The target is a CRM domain-containing protein from Thermoprotei.

Target sequence: MSSEKEFRRKLERRDVNRIMSTEKAVIRIGVKGLTEGLLNEIKRQLNARGVIKIRVLKSVREKITEEDLKEFLRKINARIISRRGYVYLVAKT

Starting minibinder sequence: PPLPSPPEVVRRIDEAKRETAKMSSKSAKMRRAQEVVGQLAGAPRQNPPLALIANLFLNEIADEQ

Predicted starting complex, target first:
Amino acid sequence: MSSEKEFRRKLERRDVNRIMSTEKAVIRIGVKGLTEGLLNEIKRQLNARGVIKIRVLKSVREKITEEDLKEFLRKINARIISRRGYVYLVAKT
Amino acid sequence: PPLPSPPEVVRRIDEAKRETAKMSSKSAKMRRAQEVVGQLAGAPRQNPPLALIANLFLNEIADEQ
Repeated sequence: MSSEKEFRRKLERRDVNRIMSTEKAVIRIGVKGLTEGLLNEIKRQLNARGVIKIRVLKSVREKITEEDLKEFLRKINARIISRRGYVYLVAKT
Repeated sequence: PPLPSPPEVVRRIDEAKRETAKMSSKSAKMRRAQEVVGQLAGAPRQNPPLALIANLFLNEIADEQ
């Protein structure tokens, strides 16, 4: 049991690392911040792709915390799977 | 037959999540989830983001208490 679980979790981490290192950021969060328009676009991209990368631009990184983003994504049943600096990997719950 | 498109894979996993959420048996949930992932005919494996959401789905059920 734990051996099989550990193997599946290792594969999960491998896939996350590969996506974080190779896929382009689909969504960038800039000076307009966390708007309803942005939320609708994120929802559309998740429906099309399953998992997306979101980059918080330098101009707003001190204004938008991980917790702010978490609450914002919860509105569309999405969650942060992984974070690498100011890049977040996001999927539907 | 052609592989399901990325949006189709996402939709079918979302449907399976809703279906399994109604079940009370962890083993029944896992059996159904594995069946749906299997029906996607390798499309998730050829697309890293889709492989991840399929694995996250299976792992979430496996981690239920």

Every structure and every effect on binding reported here comes from computation, not from experiment.

In the first trial, mutating the binder's Lys17 to Gln, Pro49 to Ala, Ala51 to Val and Leu52 to Phe is predicted to make it bind far worse. In the starting design, Leu52 nestles among target Asp15, Val16, Ile19 and Val51, Pro49 shares the latter two, and Lys17 hydrogen-bonds to the backbone of target Lys92. The variant cannot be placed reliably on the target. An aromatic ring may fit this largely aliphatic patch poorly, but no single mutation can be blamed.

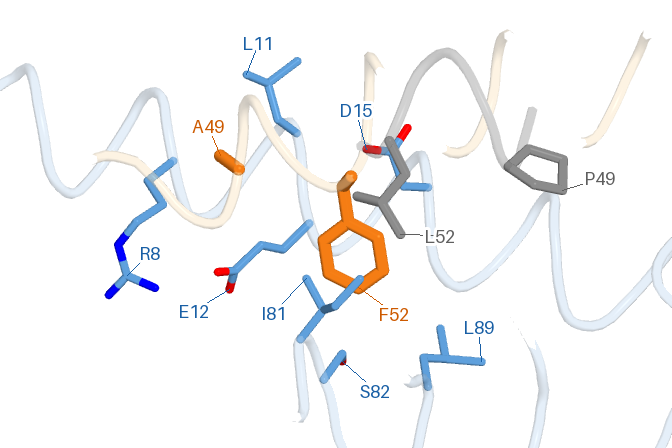
Leu52 to Phe and Pro49 to Ala, with old side chains in gray, new ones in orange, and target residues including Glu12, Asp15 and Ile81 in blue. Dashes in these pictures mark polar contacts in a single prediction; the discussion ignores those that don't recur across predictions.

For the variant with Leu50 to Ala, Leu52 to Ile and Asp63 to Glu, the predicted interface is far weaker, and no dependable complex emerges. Leu50 and Asp63 only graze target Arg49 and Lys5, respectively, so suspicion falls on the well-packed Leu52. Isoleucine is similarly hydrophobic, but it branches closer to the backbone and fills space differently.

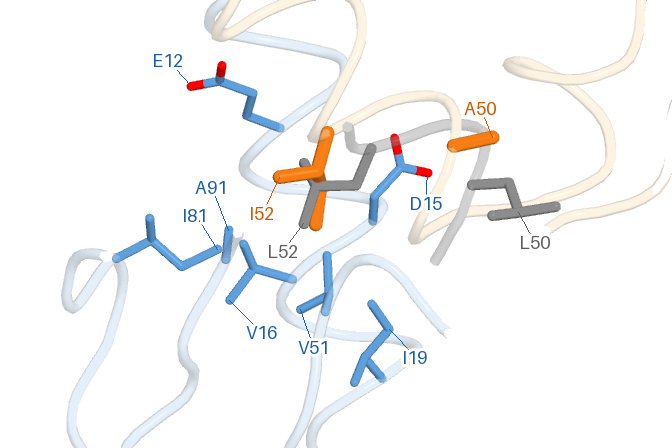
Leu52 to Ile and Leu50 to Ala, with target Val16, Ile19 and Val51.

With Pro48 to Met, Asn55 to Asp, Leu56 to Glu and Ala62 to Leu in place, predicted binding falls steeply and the binder's position becomes uncertain. Originally, Asn55 hydrogen-bonds to target Asp15, and Leu56 rests against target Glu12 and Ile81. The mutations would put carboxylates beside acidic target residues, making repulsion a plausible cause.

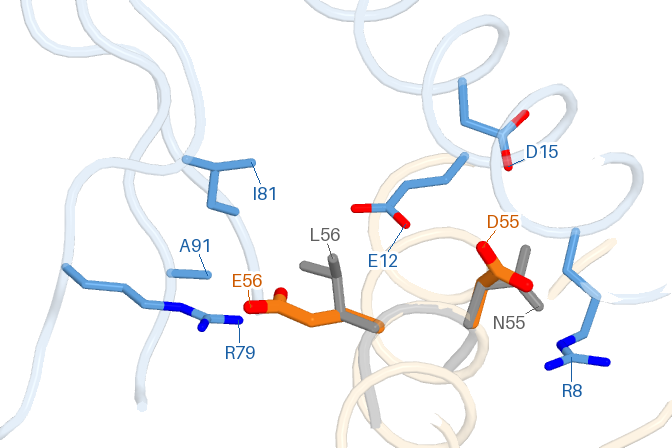
Leu56 to Glu and Asn55 to Asp, overlaid on the earlier pose, with target Glu12, Asp15 and Ile81.

The binder bearing Lys17 to Arg and Ala51 to Lys is predicted to underperform the starting design by a wide margin. Lys17 reaches the backbone of target Lys92, while Ala51 only brushes target Asp15. Arginine can also donate hydrogen bonds, and lysine should suit an acidic neighbor, so without a trustworthy model of the new complex the loss remains unexplained.

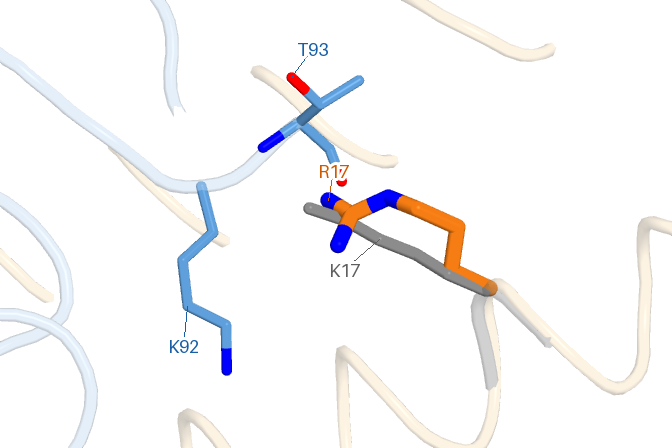
Lys17 to Arg, overlaid on the earlier pose, with target Lys92 and Thr93.

Against the target, the variant with Pro6 to Ile, Pro7 to Tyr and Leu50 to Tyr is computed to perform far worse, with no clear binding mode. Pro7 lies against target Ala48, which Pro6 just reaches. Larger side chains may crowd this spot, or losing the prolines may alter the start of the binder's first helix.

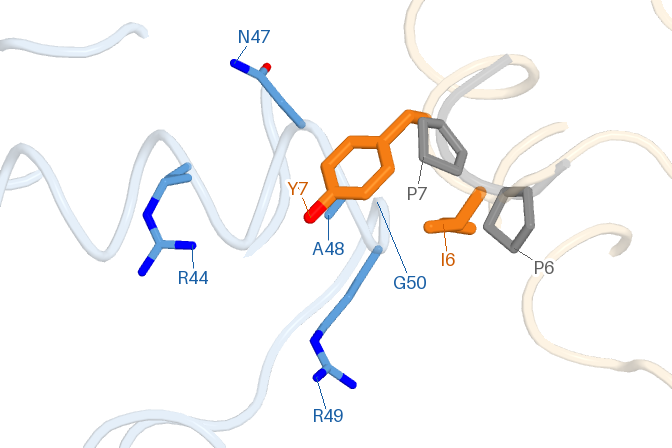
Pro7 to Tyr and Pro6 to Ile, overlaid on the earlier pose, with target Asn47, Ala48 and Arg49.

When Lys17 to Arg, Ala51 to Leu, Ile53 to Met and Asp63 to Ser are modeled, the complex is strongly destabilized and the binder shifts. Where Ile53 touches target Gly50 and Val51, Met53 reaches Val51, Ile81 and Ala91; the other new residues find no lasting partner. The first helix loses its packing against target Asn47 and Ala48, and binder Asp14 trades target Lys92 for Arg79. The new contacts apparently do not make up for the old.

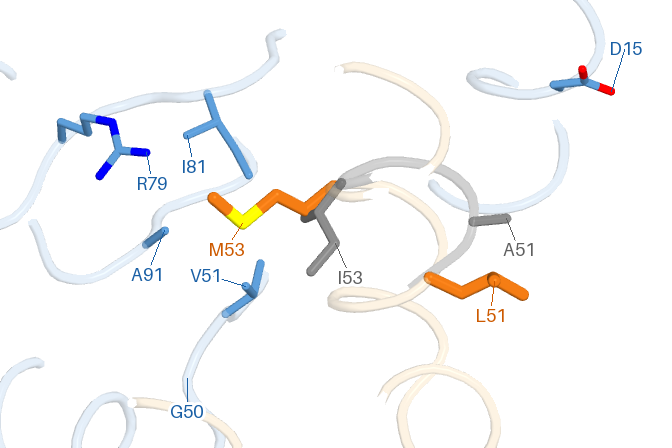
Ile53 to Met and Ala51 to Leu, with target Asp15, Val51, Ile81 and Ala91.

Mutating Asn59 to Met and Asp63 to Thr is predicted to make the design bind far worse, leaving its placement unresolved. Asn59 hydrogen-bonds to target Arg8 and Glu12, whereas Asp63 hardly meets the target. Methionine cannot reproduce those bonds, which suggests that this charged surface needs a polar partner.

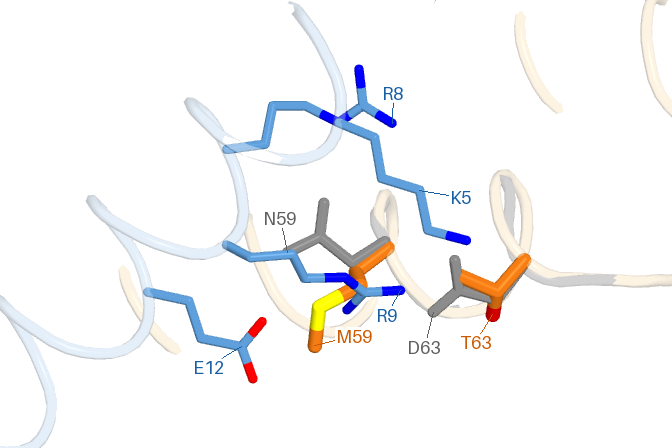
Asn59 to Met and Asp63 to Thr, overlaid on the earlier pose, with target Lys5, Arg8 and Glu12.

For the variant with Gln34 to Arg and Ala62 to Glu, the predicted interface is stronger. Neither original residue engages the target much. Arg34, on the second helix, now forms a salt bridge with target Glu4, despite lying near the like charge of target Arg8. Glu62, on the third helix, pairs with that arginine and leans on target Lys5, while binder Leu52 and Leu58 gain packing against target Glu12 and Arg8, respectively. Charge complementarity probably accounts for the gain, and both mutations are carried forward in the best design so far.

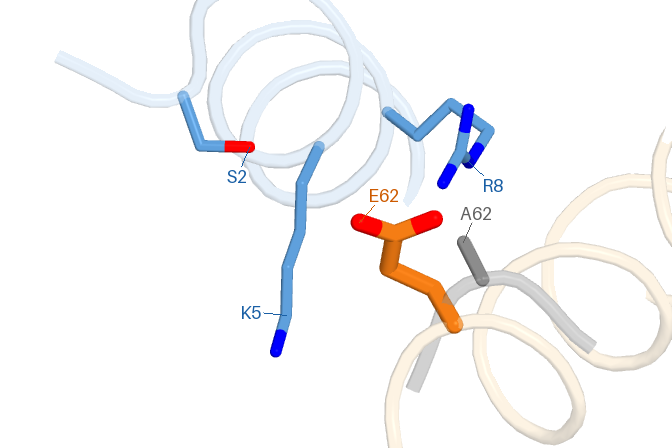
Ala62 to Glu, with target Ser2, Lys5 and Arg8.

With Asp14 to Glu, Leu56 to Asp and Glu62 to Gln added, predicted binding drops sharply and no reliable arrangement is found. The mutations lengthen the partner of target Lys92, neutralize the partner of target Arg8, and replace the leucine against target Glu12 and Ile81 with an acid. That change echoes the third trial, although any of the three could contribute.

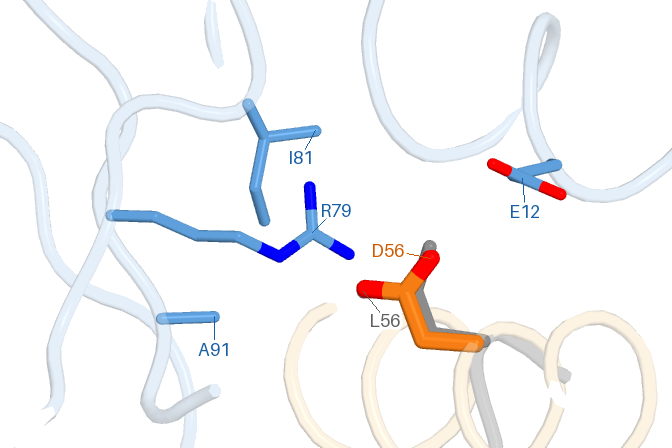
Leu56 to Asp, overlaid on the earlier pose, with target Glu12, Arg79 and Ile81.

The binder bearing Ser27 to Ala and Pro49 to Asn is predicted to fall far short of the best design so far, and its position on the target is ill defined. Ser27 has no persistent target contact, and Pro49 sits against target Ile19. These modest contacts do not explain so large a loss.

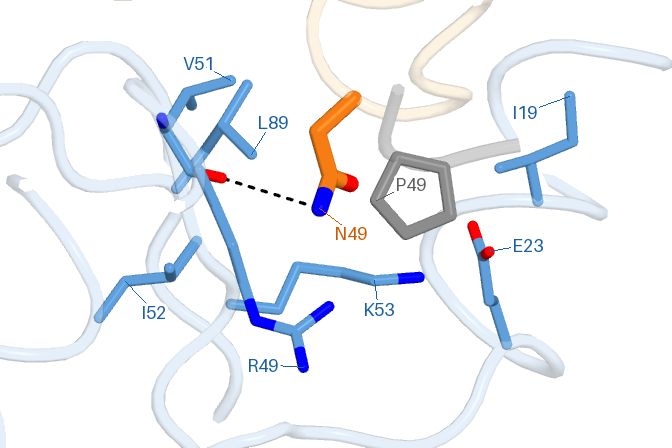
Pro49 to Asn, with target Ile19, Glu23 and Val51.

The variant combining Ala51 to Arg, Ile53 to Asn and Asn59 to Arg is computed to perform better than the best design so far. Arg51 turns a glancing contact with target Asp15 into a salt bridge. Arg59 replaces the hydrogen bonds to target Arg8 and Glu12 with a salt bridge to Glu12 and packing along target Arg9, while Asn53 keeps the contact with target Gly50. Pairing with the acids seems to outweigh the nearby positive charges of target Arg18 and Arg9. All three mutations are kept, their separate contributions unknown.

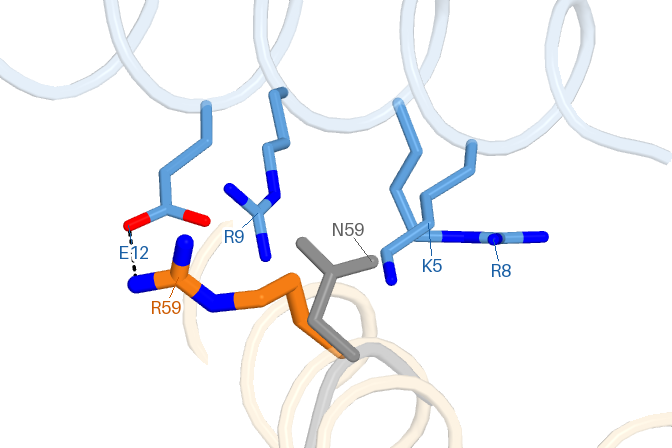
Asn59 to Arg, with target Arg8, Arg9 and Glu12.

When Pro49 to Asn and Glu60 to Arg are modeled, the stability of the complex is essentially unaffected. Pro49 packs against target Ile19 and Val51; Asn49 retains Ile19 and hydrogen-bonds to target Glu23 and the Val51 backbone. Position 60 exchanges a salt bridge with target Arg79 for packing and a backbone hydrogen bond at target Thr93. Gains and losses may cancel, and the variant is set aside.

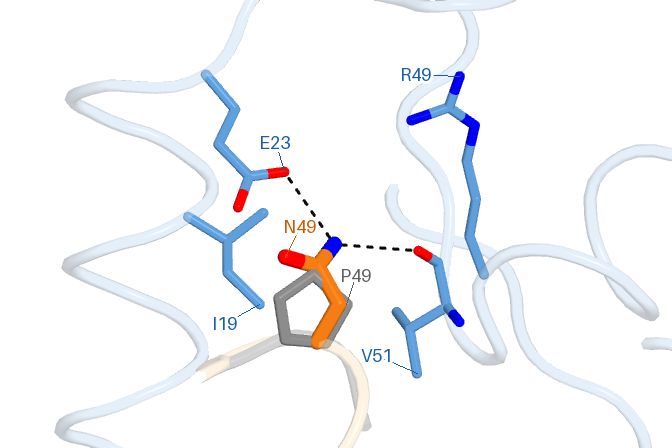
Pro49 to Asn, with target Ile19, Glu23, Arg49 and Val51.

Mutating Ser27 to Ala and Pro49 to Asn on the current design makes no appreciable difference to predicted binding. Ala27 stays out of the interface, and Asn49 touches target Ile19 and bonds to the backbone of target Val51. The same pair is very costly in the tenth trial, so its effect appears to depend on the surrounding design, perhaps on the added salt bridges.

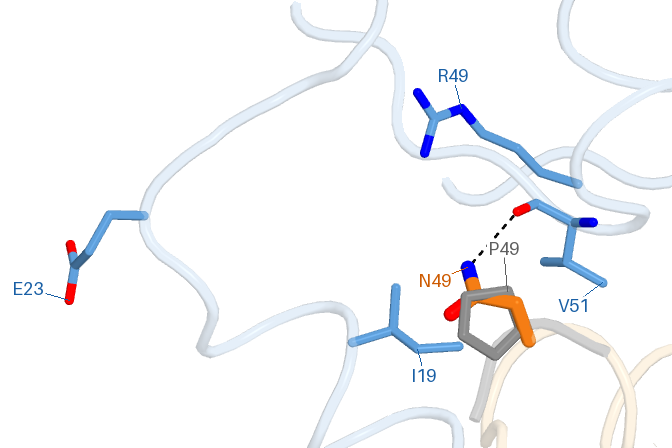
Pro49 to Asn, shown with target residues including Ile19 and Val51.

For the variant uniting Ser27 to Ala, Pro49 to Asn and Glu60 to Arg, the predicted interface is about as strong as before. Asn49 again bonds to target Glu23 and the Val51 backbone, while Arg60 gives up target Arg79 and merely rests on target Thr93. These again look like even exchanges, and the best design so far stands.

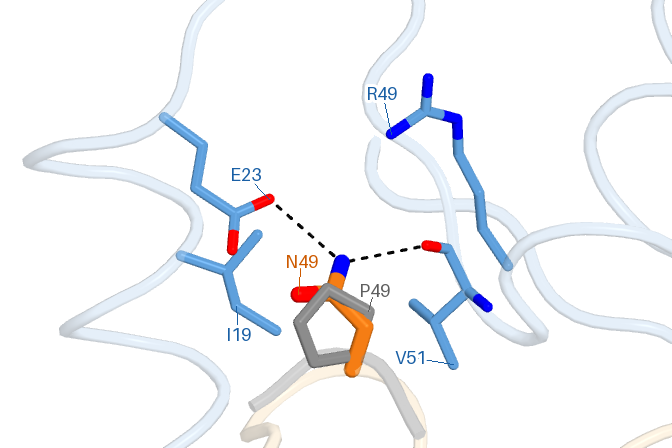
Pro49 to Asn in the triple variant, with target Ile19, Glu23 and Val51.

With Leu52 to Ile, Asn55 to Arg and Glu62 to Ala in place, predicted binding falls. Arg55 gains a salt bridge with target Asp15 and firmer contact with target Leu11. However, Ile52 misses target Glu12 and Ile19, Ala62 lets go of target Lys5 and Arg8, and binder Arg59 no longer lies along target Arg9. Another partner for Asp15, already paired with binder Arg51, seems poor compensation.

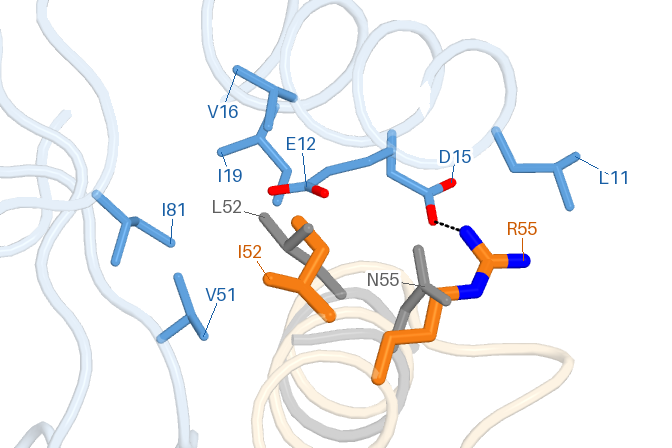
Leu52 to Ile and Asn55 to Arg, with target Leu11, Asp15, Val16 and Ile19.

The binder bearing Arg34 to His and Arg59 to Met is predicted to underperform the best design so far severely. The salt bridges to target Glu4 and Glu12 both disappear. His34 finds no stable partner, and Met59 turns up on a different patch that includes target Ile19, Val51 and Leu89. This relocation suggests that the charge pairs help hold the binder in register.

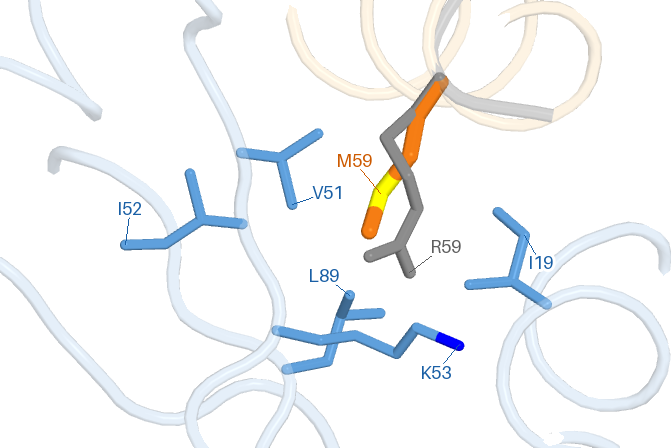
Arg59 to Met, with the old binder overlaid on the new pose, and target Ile19, Val51 and Leu89.

Against the target, the variant with Pro44 to Leu, Pro49 to Asn, Glu60 to Arg and Asp63 to Glu is computed to perform better than the best design so far. Asn49 and Arg60 repeat their contacts from the twelfth trial, where they bring no net gain, so the difference points to Leu44, Glu63 or their interplay with that pair. Direct contacts do not explain it: Leu44 has no steady partner, and Glu63 loses the salt bridge that Asp63 makes with target Arg9. The effect may be indirect, since binder Pro48 gains packing against target Asp15 and Arg18, and binder Asn55 against target Glu12. All four mutations are carried forward.

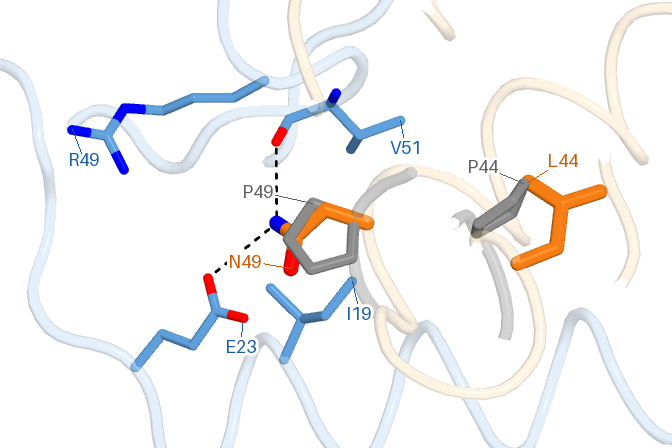
Pro49 to Asn and Pro44 to Leu, with target Ile19, Glu23 and Val51.

When Asn49 to Gln, Arg51 to Gly and Asn53 to Gln are modeled, the complex is destabilized. Gln49 keeps the backbone bond to target Val51 but loses target Glu23, and Gln53 only skims target Gly50. Gly51 forfeits the salt bridge with target Asp15 and the packing against target Leu11, and its flexibility may also loosen the helix.

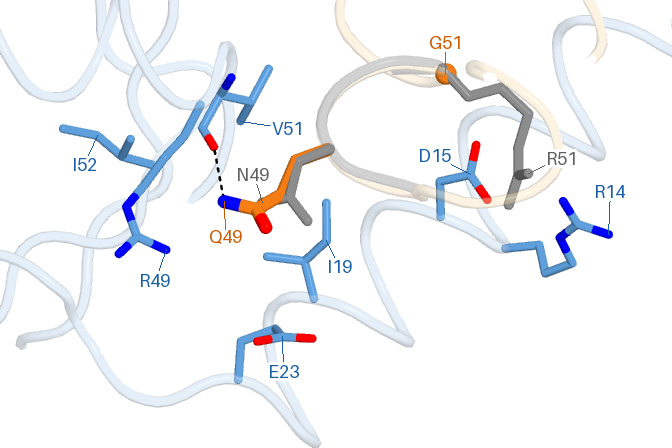
Asn49 to Gln and Arg51 to Gly, with target Asp15, Ile19, Glu23 and Val51.

Mutating Pro48 to Lys, Asn53 to Tyr, Arg59 to Tyr and Glu62 to Asp is predicted to make the design bind worse. Lys48 gains a salt bridge with target Glu23, and Tyr53 spreads from target Gly50 onto Val51, Ala91 and Lys92. Yet Tyr59 loses the salt bridge to target Glu12, and the shorter Asp62 holds target Arg8 but no longer Arg9. The lost charge pairs plausibly matter more than the added contacts.

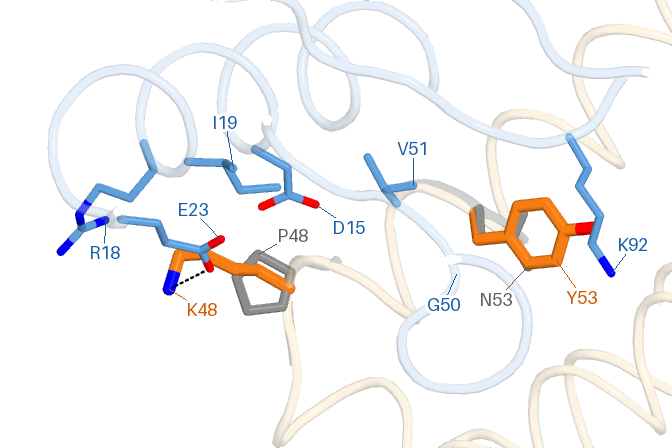
Pro48 to Lys and Asn53 to Tyr, with target Arg18, Glu23, Gly50 and Lys92.

The best design overall is that of the seventeenth trial, which also carries the mutations of the eighth and eleventh and is predicted to bind far better than the starting design.

Final sequence: PPLPSPPEVVRRIDEAKRETAKMSSKSAKMRRAREVVGQLAGALRQNPNLRLNANLFLRRIEEEQ

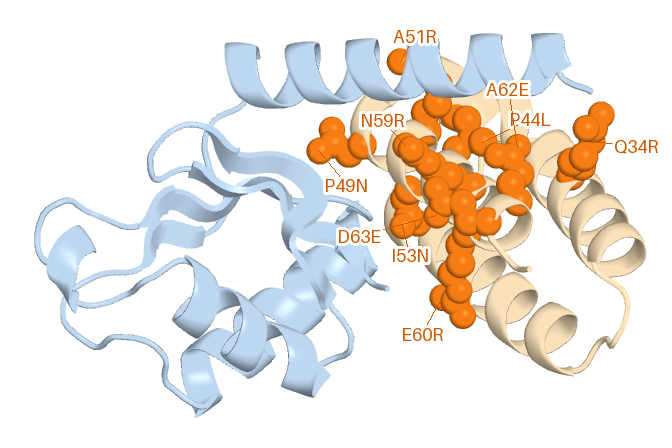
The final complex, with the target in pale blue, the binder in pale orange and side chains that differ from the start as orange spheres.

The predictions favor a binder that answers this target's mixed charges with long, oppositely charged side chains: Arg34, Arg51 and Arg59 for target Glu4, Asp15 and Glu12, respectively, and Glu62 for target Arg8 and Arg9. They also favor leucines at binder positions 52 and 56 over the patch formed by target Val16, Val51 and Ile81. On the first helix, Pro7 and Val10 supply compact packing against target Ala48 and Asn47, Asp14 pairs with target Lys92, and Lys17 bonds to the nearby target backbone. Binder Asn49 and Arg60 offer hydrogen bonds to target Glu23 and Thr93, though without a predicted gain as a pair alone.

Because mutations are always tried in groups, the cautions are tentative. The predictions disfavor acids at binder position 56, phenylalanine or isoleucine at 52, methionine or tyrosine at 59, a neutral or shorter side chain at 62, glycine at 51, and changes to the contacting residues of the first helix.